# Side-chain chemistry at an antibody interface with a DUF1153 protein

The site on this DUF1153 domain-containing protein from Rhodobacterales posed a mixed chemical problem. Its helices and adjoining loops placed aromatic and aliphatic side chains among lysines, arginines and a glutamate. An antibody Fv had to cover the nonpolar surfaces without stranding the charges between them.

Target sequence: MEITTHALPATPKQIAYARSLALRNRTLLPWEGQQGRRSLSAWIEAQAWLKPVSDMDRLPTSKQVAFAEKLAQIKRRAVPDECFRDKRLMSKWIDGNK

Starting Fv: VH: QVQLQESGPGLVKPSETLSLTCTVSGGSVSSDLSFWGWIRQPPGKGLEWIGSIYLGEYTKYNPSLKSRVTISVDTSKNQFSLKMNSMTAADTAVYYCARFSPLTDELGTPSPQLVIDYWGQGTLVTVSS VL: QSALTQPPSVSGAPGQRVAISCTGSSANIGARYNVHWYQQLPRTAPKLLIYGDSNRASGVPDRFSGSQSGTSASLVITGLQPEDEADYFCQSLDFILKAWVFGTGTKVTVL

All structures and binding outcomes were computational predictions, and none was measured. Numbering runs sequentially along each chain rather than following an antibody scheme. Binder residues are marked VH or VL, and unmarked residues belong to the target. Each variant was built from, and compared with, the best design so far, called the incumbent.

## 1. VH Asp32Tyr + VH Tyr58Met + VH Ser111Gly

This variant ranked about level with the starting design, which remained the incumbent. In CDR-H1, VH Tyr32 exchanged a hydrogen bond to Thr11 for packing on Lys13 and Ala16. In CDR-H2, VH Met58 kept Ser41 but traded Ala42 and Glu45 for Gln14 and Ile44. In CDR-H3, VH Gly111 gained a backbone hydrogen bond to Tyr17. The pose shifted, and gains and losses apparently balanced.

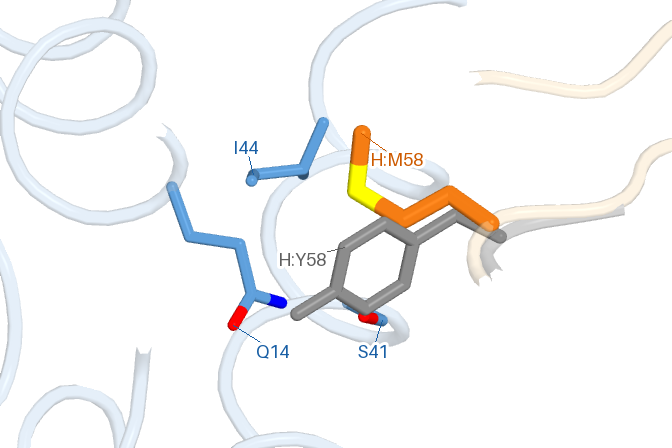
VH Tyr58Met near Gln14, Ser41 and Ile44, with the old binder laid onto the new pose (old side chain gray, new one orange, target residues blue). In every panel, a dashed line is a polar contact in that particular model; the text goes by what most predictions agree on, which may be fewer bonds.

## 2. VH Ser111Phe + VH Pro112Tyr + VL Arg32Ser

Predicted affinity decreased sharply, and the variant was discarded. No reliable pose emerged. VH Pro112 had fitted against Ser20, Leu21 and Arg24, with its backbone hydrogen-bonded to Tyr17, so adjacent aromatic rings may have crowded this stretch of CDR-H3. The variant also removed the CDR-L1 arginine that had paired with Asp55, leaving the cause uncertain.

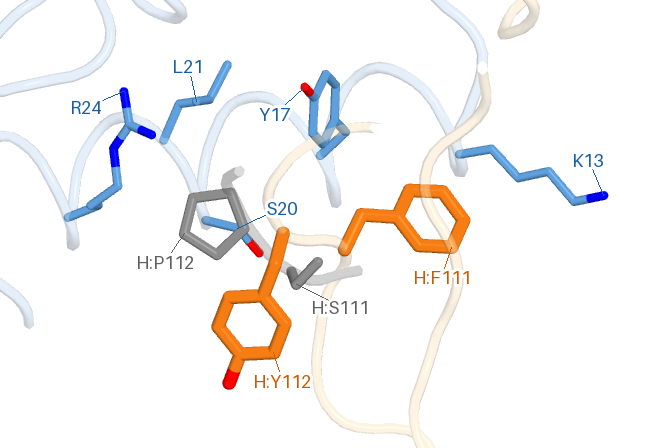
VH Pro112Tyr and VH Ser111Phe, shown with Lys13, Tyr17, Ser20, Leu21 and Arg24.

## 3. VH Pro102Asp + VH Leu114Arg + VL Leu93Asp

These substitutions were predicted to impair binding severely and were dropped. The complex could not be modelled with confidence. Previously, VH Pro102 had rested on Tyr17, VH Leu114 had grazed it, and VL Leu93 in CDR-L3 had packed on Trp49. Charged replacements probably paid to shed water beside these rings without finding compensating partners.

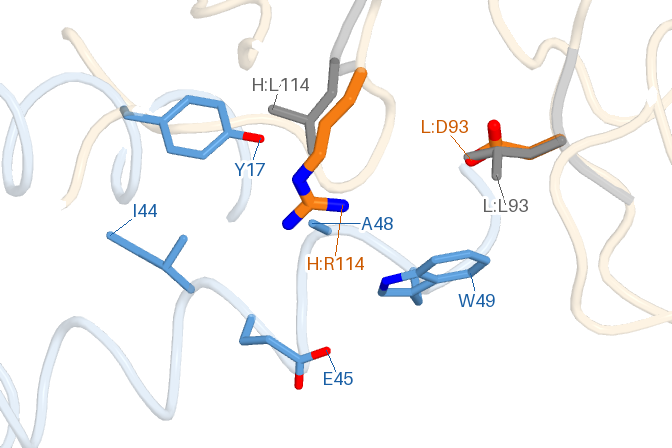
VL Leu93Asp and VH Leu114Arg laid onto the earlier pose, with Tyr17, Glu45 and Trp49 among the residues drawn.

## 4. VL Tyr33Phe + VL Phe95Tyr

Predicted affinity increased, making this variant the incumbent. VL Tyr33 in CDR-L1 had hydrogen-bonded to the Trp49 backbone and packed along Leu50, Lys51 and Pro52, whereas phenylalanine retained only Pro52. VL Tyr95 in CDR-L3 lay against Lys51 as its predecessor had. Elsewhere, VH Tyr58 gained a hydrogen bond to the Arg38 backbone. The local contacts did not explain the improvement.

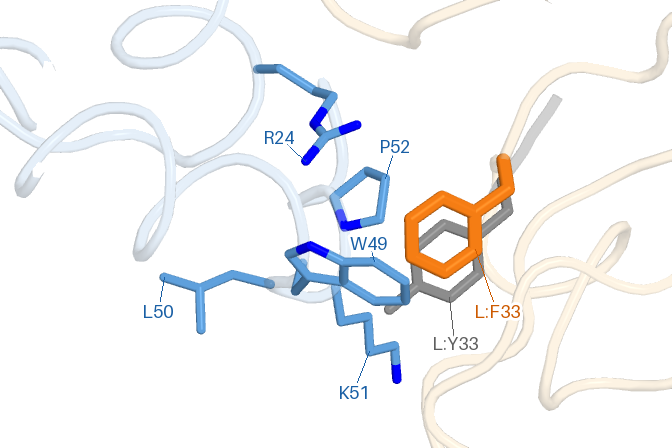
VL Tyr33Phe beside Arg24, Trp49, Leu50, Lys51 and Pro52.

## 5. VH Lys60Leu + VL Tyr95Glu

The variant ranked far worse and was rejected. It gave no dependable pose. Leucine could not reproduce the salt bridge from VH Lys60 in CDR-H2 to Glu45, and may have left that carboxylate unpartnered. Glutamate at VL 95 offered a charge complementary to Lys51 but removed the ring that had packed there. Either loss could have mattered.

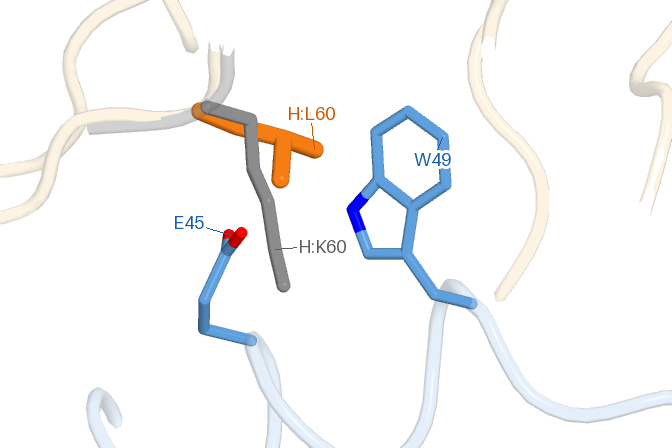
VH Lys60Leu laid onto the earlier pose, near Glu45 and Trp49.

## 6. VH Tyr58Leu + VH Ser111Asn + VL Tyr95Trp

Predicted affinity was essentially unchanged, so the incumbent stayed. VH Leu58 kept Ser41 but lost Ala42 and the hydrogen bond to Arg38. VH Asn111 only brushed Tyr17, like the serine before it, and VL Trp95 preserved packing on Lys51. In this combination, VH 58 evidently did not need a ring.

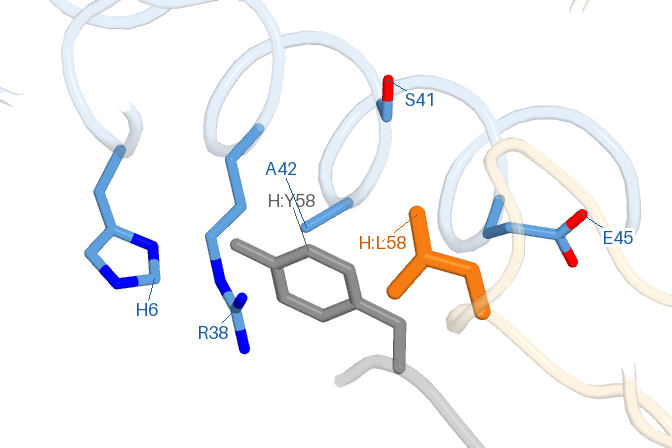
VH Tyr58Leu, shown with His6, Arg38, Ser41, Ala42 and Glu45.

## 7. VH Phe35Lys + VL Trp100Gln

This pair ranked alongside the incumbent and was not kept. VH Phe35 in CDR-H1 had made only marginal contact with Ile44 and Glu45, while lysine formed a salt bridge to Glu45. In CDR-L3, glutamine gave up most of the packing between VL Trp100 and Trp49. The new ion pair may have offset the lost aromatic contact.

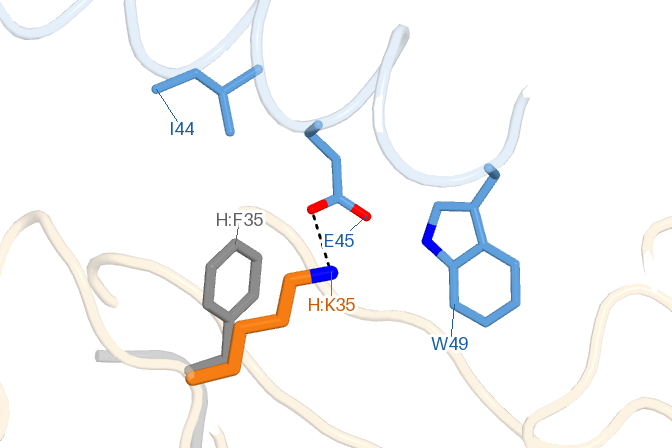
VH Phe35Lys near Ile44, Glu45 and Trp49.

## 8. VH Leu55Tyr + VH Lys60Ser + VH Thr104Glu

The combination was predicted to strengthen binding and became the incumbent. VH Ser60 replaced the salt bridge to Glu45 with a hydrogen bond, suggesting that a neutral donor could serve there. VH Tyr55 in CDR-H2 lost a backbone hydrogen bond to His6 and had no persistent target contact. VH Glu104 in CDR-H3 came marginally within reach of Lys13, on which VH Asp32 now packed. Better electrostatics near that lysine was plausible, but no substitution could be credited alone.

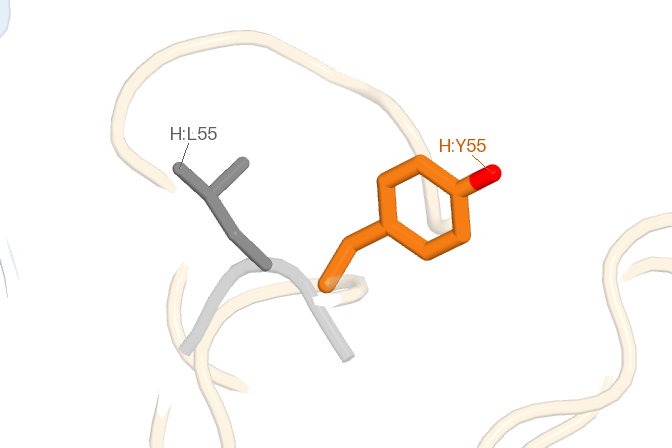
VH Leu55Tyr with the old binder laid onto the new pose, and no target residue close enough to be drawn.

## 9. VH Glu57Lys + VH Tyr58Lys + VL Phe33Trp

A large decrease in predicted affinity ruled this variant out. VH Glu57 in CDR-H2 had formed a salt bridge with Arg37 and a backbone hydrogen bond with Arg38, and lysine kept neither. VH Lys58 paired with Glu45 but left Ser41 and Ala42. VL Trp33 extended its packing from Pro52 to Arg24, Trp49 and Leu50. Those gains were probably outweighed by placing positive charge near the target's arginines.

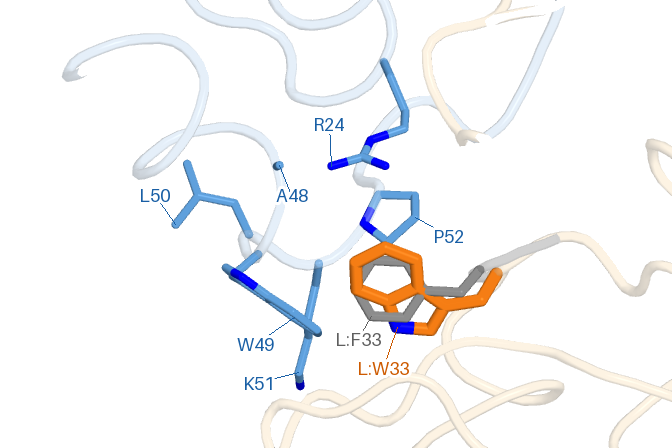
VL Phe33Trp, shown with Arg24, Trp49, Leu50 and Pro52 among its neighbours.

## 10. VH Asp105Glu + VH Leu107Val + VL Arg32Pro

Binding was predicted to weaken greatly, and the incumbent was retained. The variant's pose was unresolved. Neither CDR-H3 residue had steadily touched the target, whereas VL Arg32 had packed on Pro52 and Ser54 and hydrogen-bonded to the Val53 backbone. Proline may have distorted CDR-L1, although indirect effects on CDR-H3 could not be excluded.

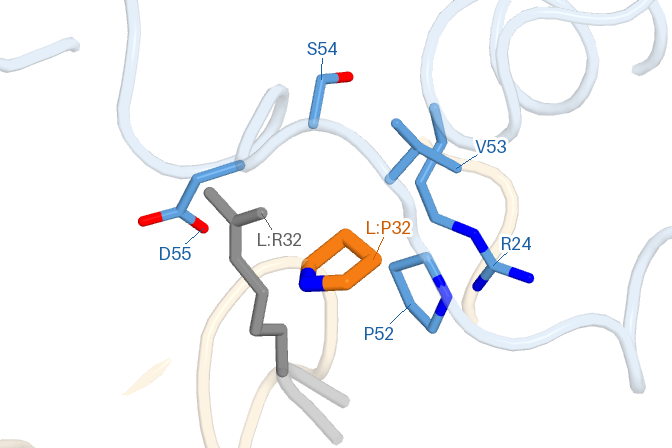
VL Arg32Pro laid onto the earlier pose, near Arg24, Pro52, Val53, Ser54 and Asp55.

## 11. VH Pro112Ile + VL Trp100Arg

This variant ranked worse and was set aside. VH Ile112 kept the proline's contacts and added Asp57, but nearby VH Pro110 lost its packing on Ala16 and Tyr17 and its backbone hydrogen bond to Ser20. The proline at VH 112 may therefore have held the loop in shape. VL Arg100 also surrendered most of the contact with Trp49.

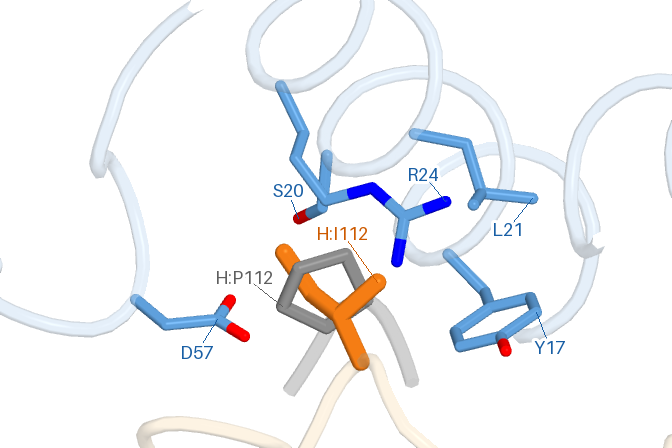
VH Pro112Ile, shown with Tyr17, Ser20, Leu21, Arg24 and Asp57.

## 12. VH Phe35Lys + VH Tyr58Phe + VL Trp100Asn

These substitutions were predicted to improve binding and were carried forward in a new incumbent. VH Lys35 again paired with Glu45, while VL Asn100 scarcely reached Trp49. VH Phe58 added Arg38 to its packing on Ser41, Ala42 and Glu45. VH Asp32 moved its packing from Thr11 and Lys13 to Gln14 and Arg37, forming a salt bridge with the latter.

Variant 7 had made a similar exchange without benefit. Here VH 60 was serine, so VH Lys35 may have been more useful without another lysine at Glu45. The other substitutions could equally have contributed.

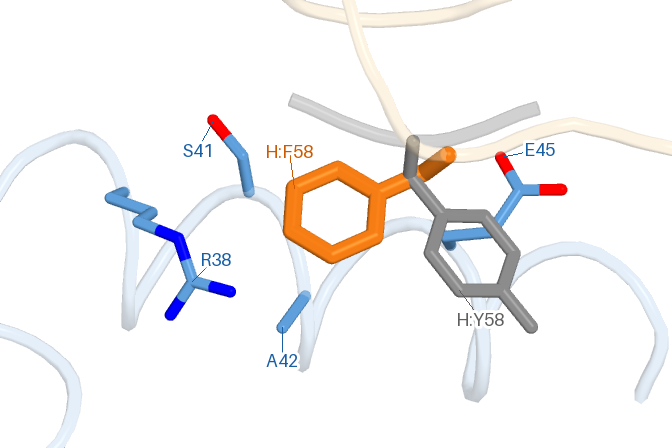
VH Tyr58Phe near Arg38, Ser41, Ala42 and Glu45, with the old binder laid onto the new pose.

## 13. VH Ser111Leu + VL Arg32Gly

Predicted affinity held steady, as did the incumbent. VH Leu111 merely skimmed Tyr17. VL Arg32 had by now only slight contact with Pro52 and Ser54, so glycine probably sacrificed little. VL Phe33 and the VH Pro112 backbone gained contact with Arg24, while VH Leu33 lost Tyr17.

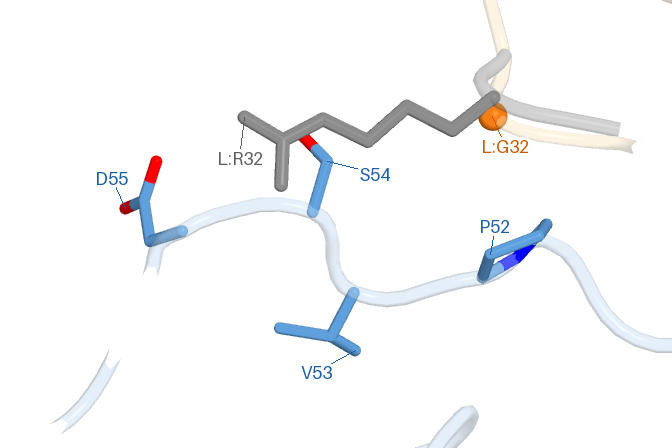
VL Arg32Gly beside Pro52, Val53, Ser54 and Asp55.

## 14. VH Ser111Leu + VL Arg32Gly + VL Asn34Gly

The ranking was similar to the incumbent's, and the variant was not adopted. It differed from variant 13 only at VL 34 in CDR-L1, where neither asparagine nor glycine had a lasting target contact, so that side chain appeared dispensable. VL Phe33 again reached Arg24, and VL Ala31 lost Lys51.

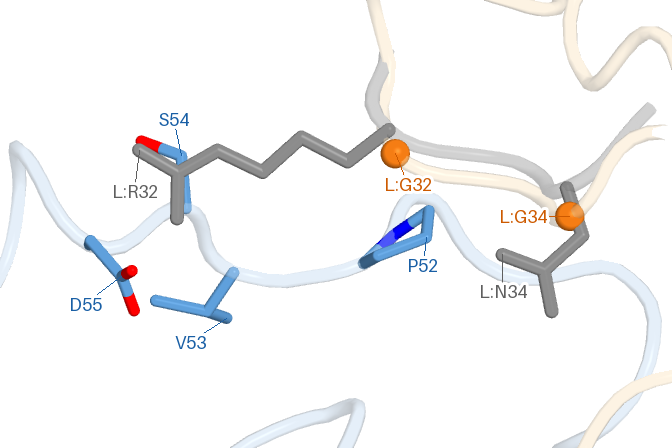
VL Arg32Gly and VL Asn34Gly, shown with Pro52, Val53, Ser54 and Asp55.

## 15. VH Leu33Ser + VH Phe58Val + VL Arg32Phe

Predicted affinity fell steeply, and none of the substitutions was kept. VH Leu33 in CDR-H1 had packed on Lys13 and Tyr17, but serine only grazed Lys13. VH Val58 lost Arg38 and Ala42. VL Phe32 packed more fully on Pro52 and Ser54. Since leucine and methionine had been tolerated at VH 58 in earlier combinations, the likelier problem was valine's shorter reach, the loss of VH Leu33, or both.

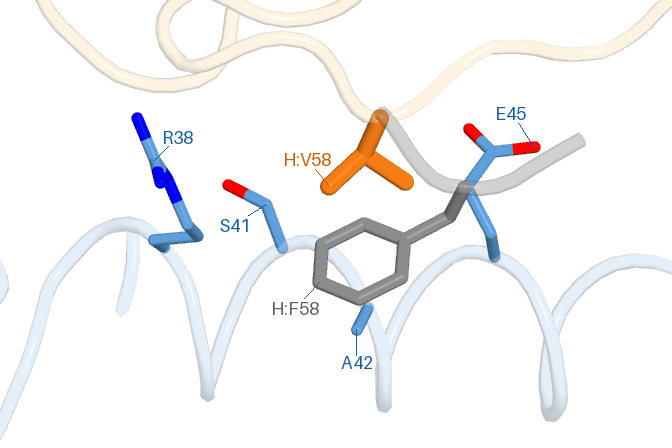
VH Phe58Val near Arg38, Ser41, Ala42 and Glu45.

## 16. VH Lys35Arg + VH Tyr55Asp + VL Arg32Gly

No appreciable change in binding was predicted, and the incumbent stood. VH Arg35 maintained the salt bridge to Glu45. VH Tyr55 had come to pack on Arg37, Arg38 and Ser41, and aspartate gave up Arg38 while pairing with Arg37 and hydrogen-bonding to Ser41. However, VH Asp32 lost its own salt bridge to Arg37, so the arginine seemingly just changed partners. VL Gly32 stayed peripheral.

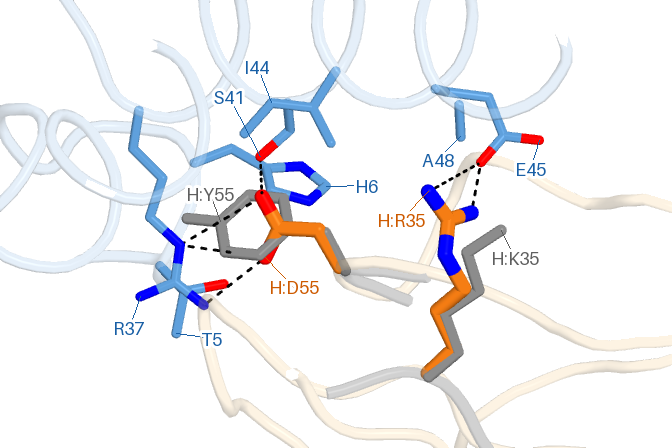
VH Tyr55Asp and VH Lys35Arg, with Arg37, Ser41, Ile44 and Glu45 among the residues drawn.

## 17. VH Lys35Tyr + VL Arg32Gly + VL Phe33Leu

This variant was predicted to weaken binding and was not retained. VH Tyr35 made only glancing contacts and lost the salt bridge to Glu45, while VH Asp32 lost its pairing with Arg37. VL Leu33 kept Pro52 and added Arg24, and VL Gly32 had no steady contact. That glycine had been tolerated before, so the lost ion pairs were the likelier cause, though the leucine was never tested separately.

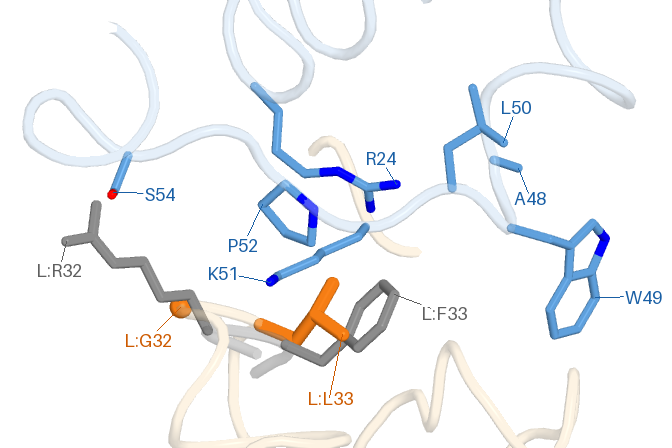
VL Phe33Leu and VL Arg32Gly, shown with Arg24, Trp49, Leu50, Lys51 and Pro52 among their neighbours.

## The final design and what the target favored

Variant 12 was the best overall, ranking far better than the start with a confidently predicted interface. It carried VH Phe35Lys + Leu55Tyr + Tyr58Phe + Lys60Ser + Thr104Glu and VL Tyr33Phe + Phe95Tyr + Trp100Asn.

Final Fv: VH: QVQLQESGPGLVKPSETLSLTCTVSGGSVSSDLSKWGWIRQPPGKGLEWIGSIYYGEFTSYNPSLKSRVTISVDTSKNQFSLKMNSMTAADTAVYYCARFSPLEDELGTPSPQLVIDYWGQGTLVTVSS VL: QSALTQPPSVSGAPGQRVAISCTGSSANIGARFNVHWYQQLPRTAPKLLIYGDSNRASGVPDRFSGSQSGTSASLVITGLQPEDEADYFCQSLDYILKANVFGTGTKVTVL

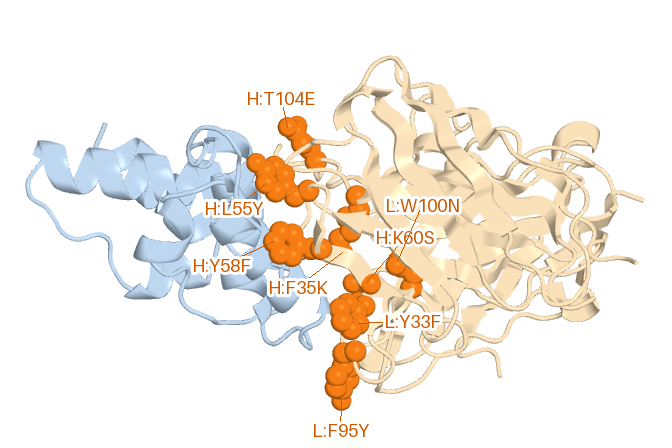
The whole final complex, with the target pale blue, the binder pale orange and side chains that differ from the start as orange spheres.

The predictions favored nonpolar cover for the target's aromatic residues. VH Leu33, VH Pro102, VH Pro110 and VH Leu114 surrounded Tyr17, with VH Pro112 fitted against Ser20, Leu21 and Arg24. Trp49 was covered by framework VH Trp49, VL Leu93 and VL Lys98. Rings at VL 33 and VL 95 suited Pro52 and Lys51, and a sizeable hydrophobic side chain at VH 58, phenylalanine in the best design, suited the surface around Ser41.

They also favored partners for the charges: acidic VH Asp32 and VH Glu57 for Arg37 and Arg38, and lysine or arginine at VH 35, supported by VH Ser60, for Glu45. VH 111 tolerated several non-aromatic residues, and VL 32 tolerated glycine.

Because substitutions came in groups, the cautions apply to combinations. The predictions disfavored those that put charges in place of the nonpolar residues VH Pro102, VH Leu114 and VL Leu93, brought lysines toward the arginine pair, replaced VH Pro112, put proline at VL 32, shortened VH 33 and VH 58 together, or left Glu45 short of partners.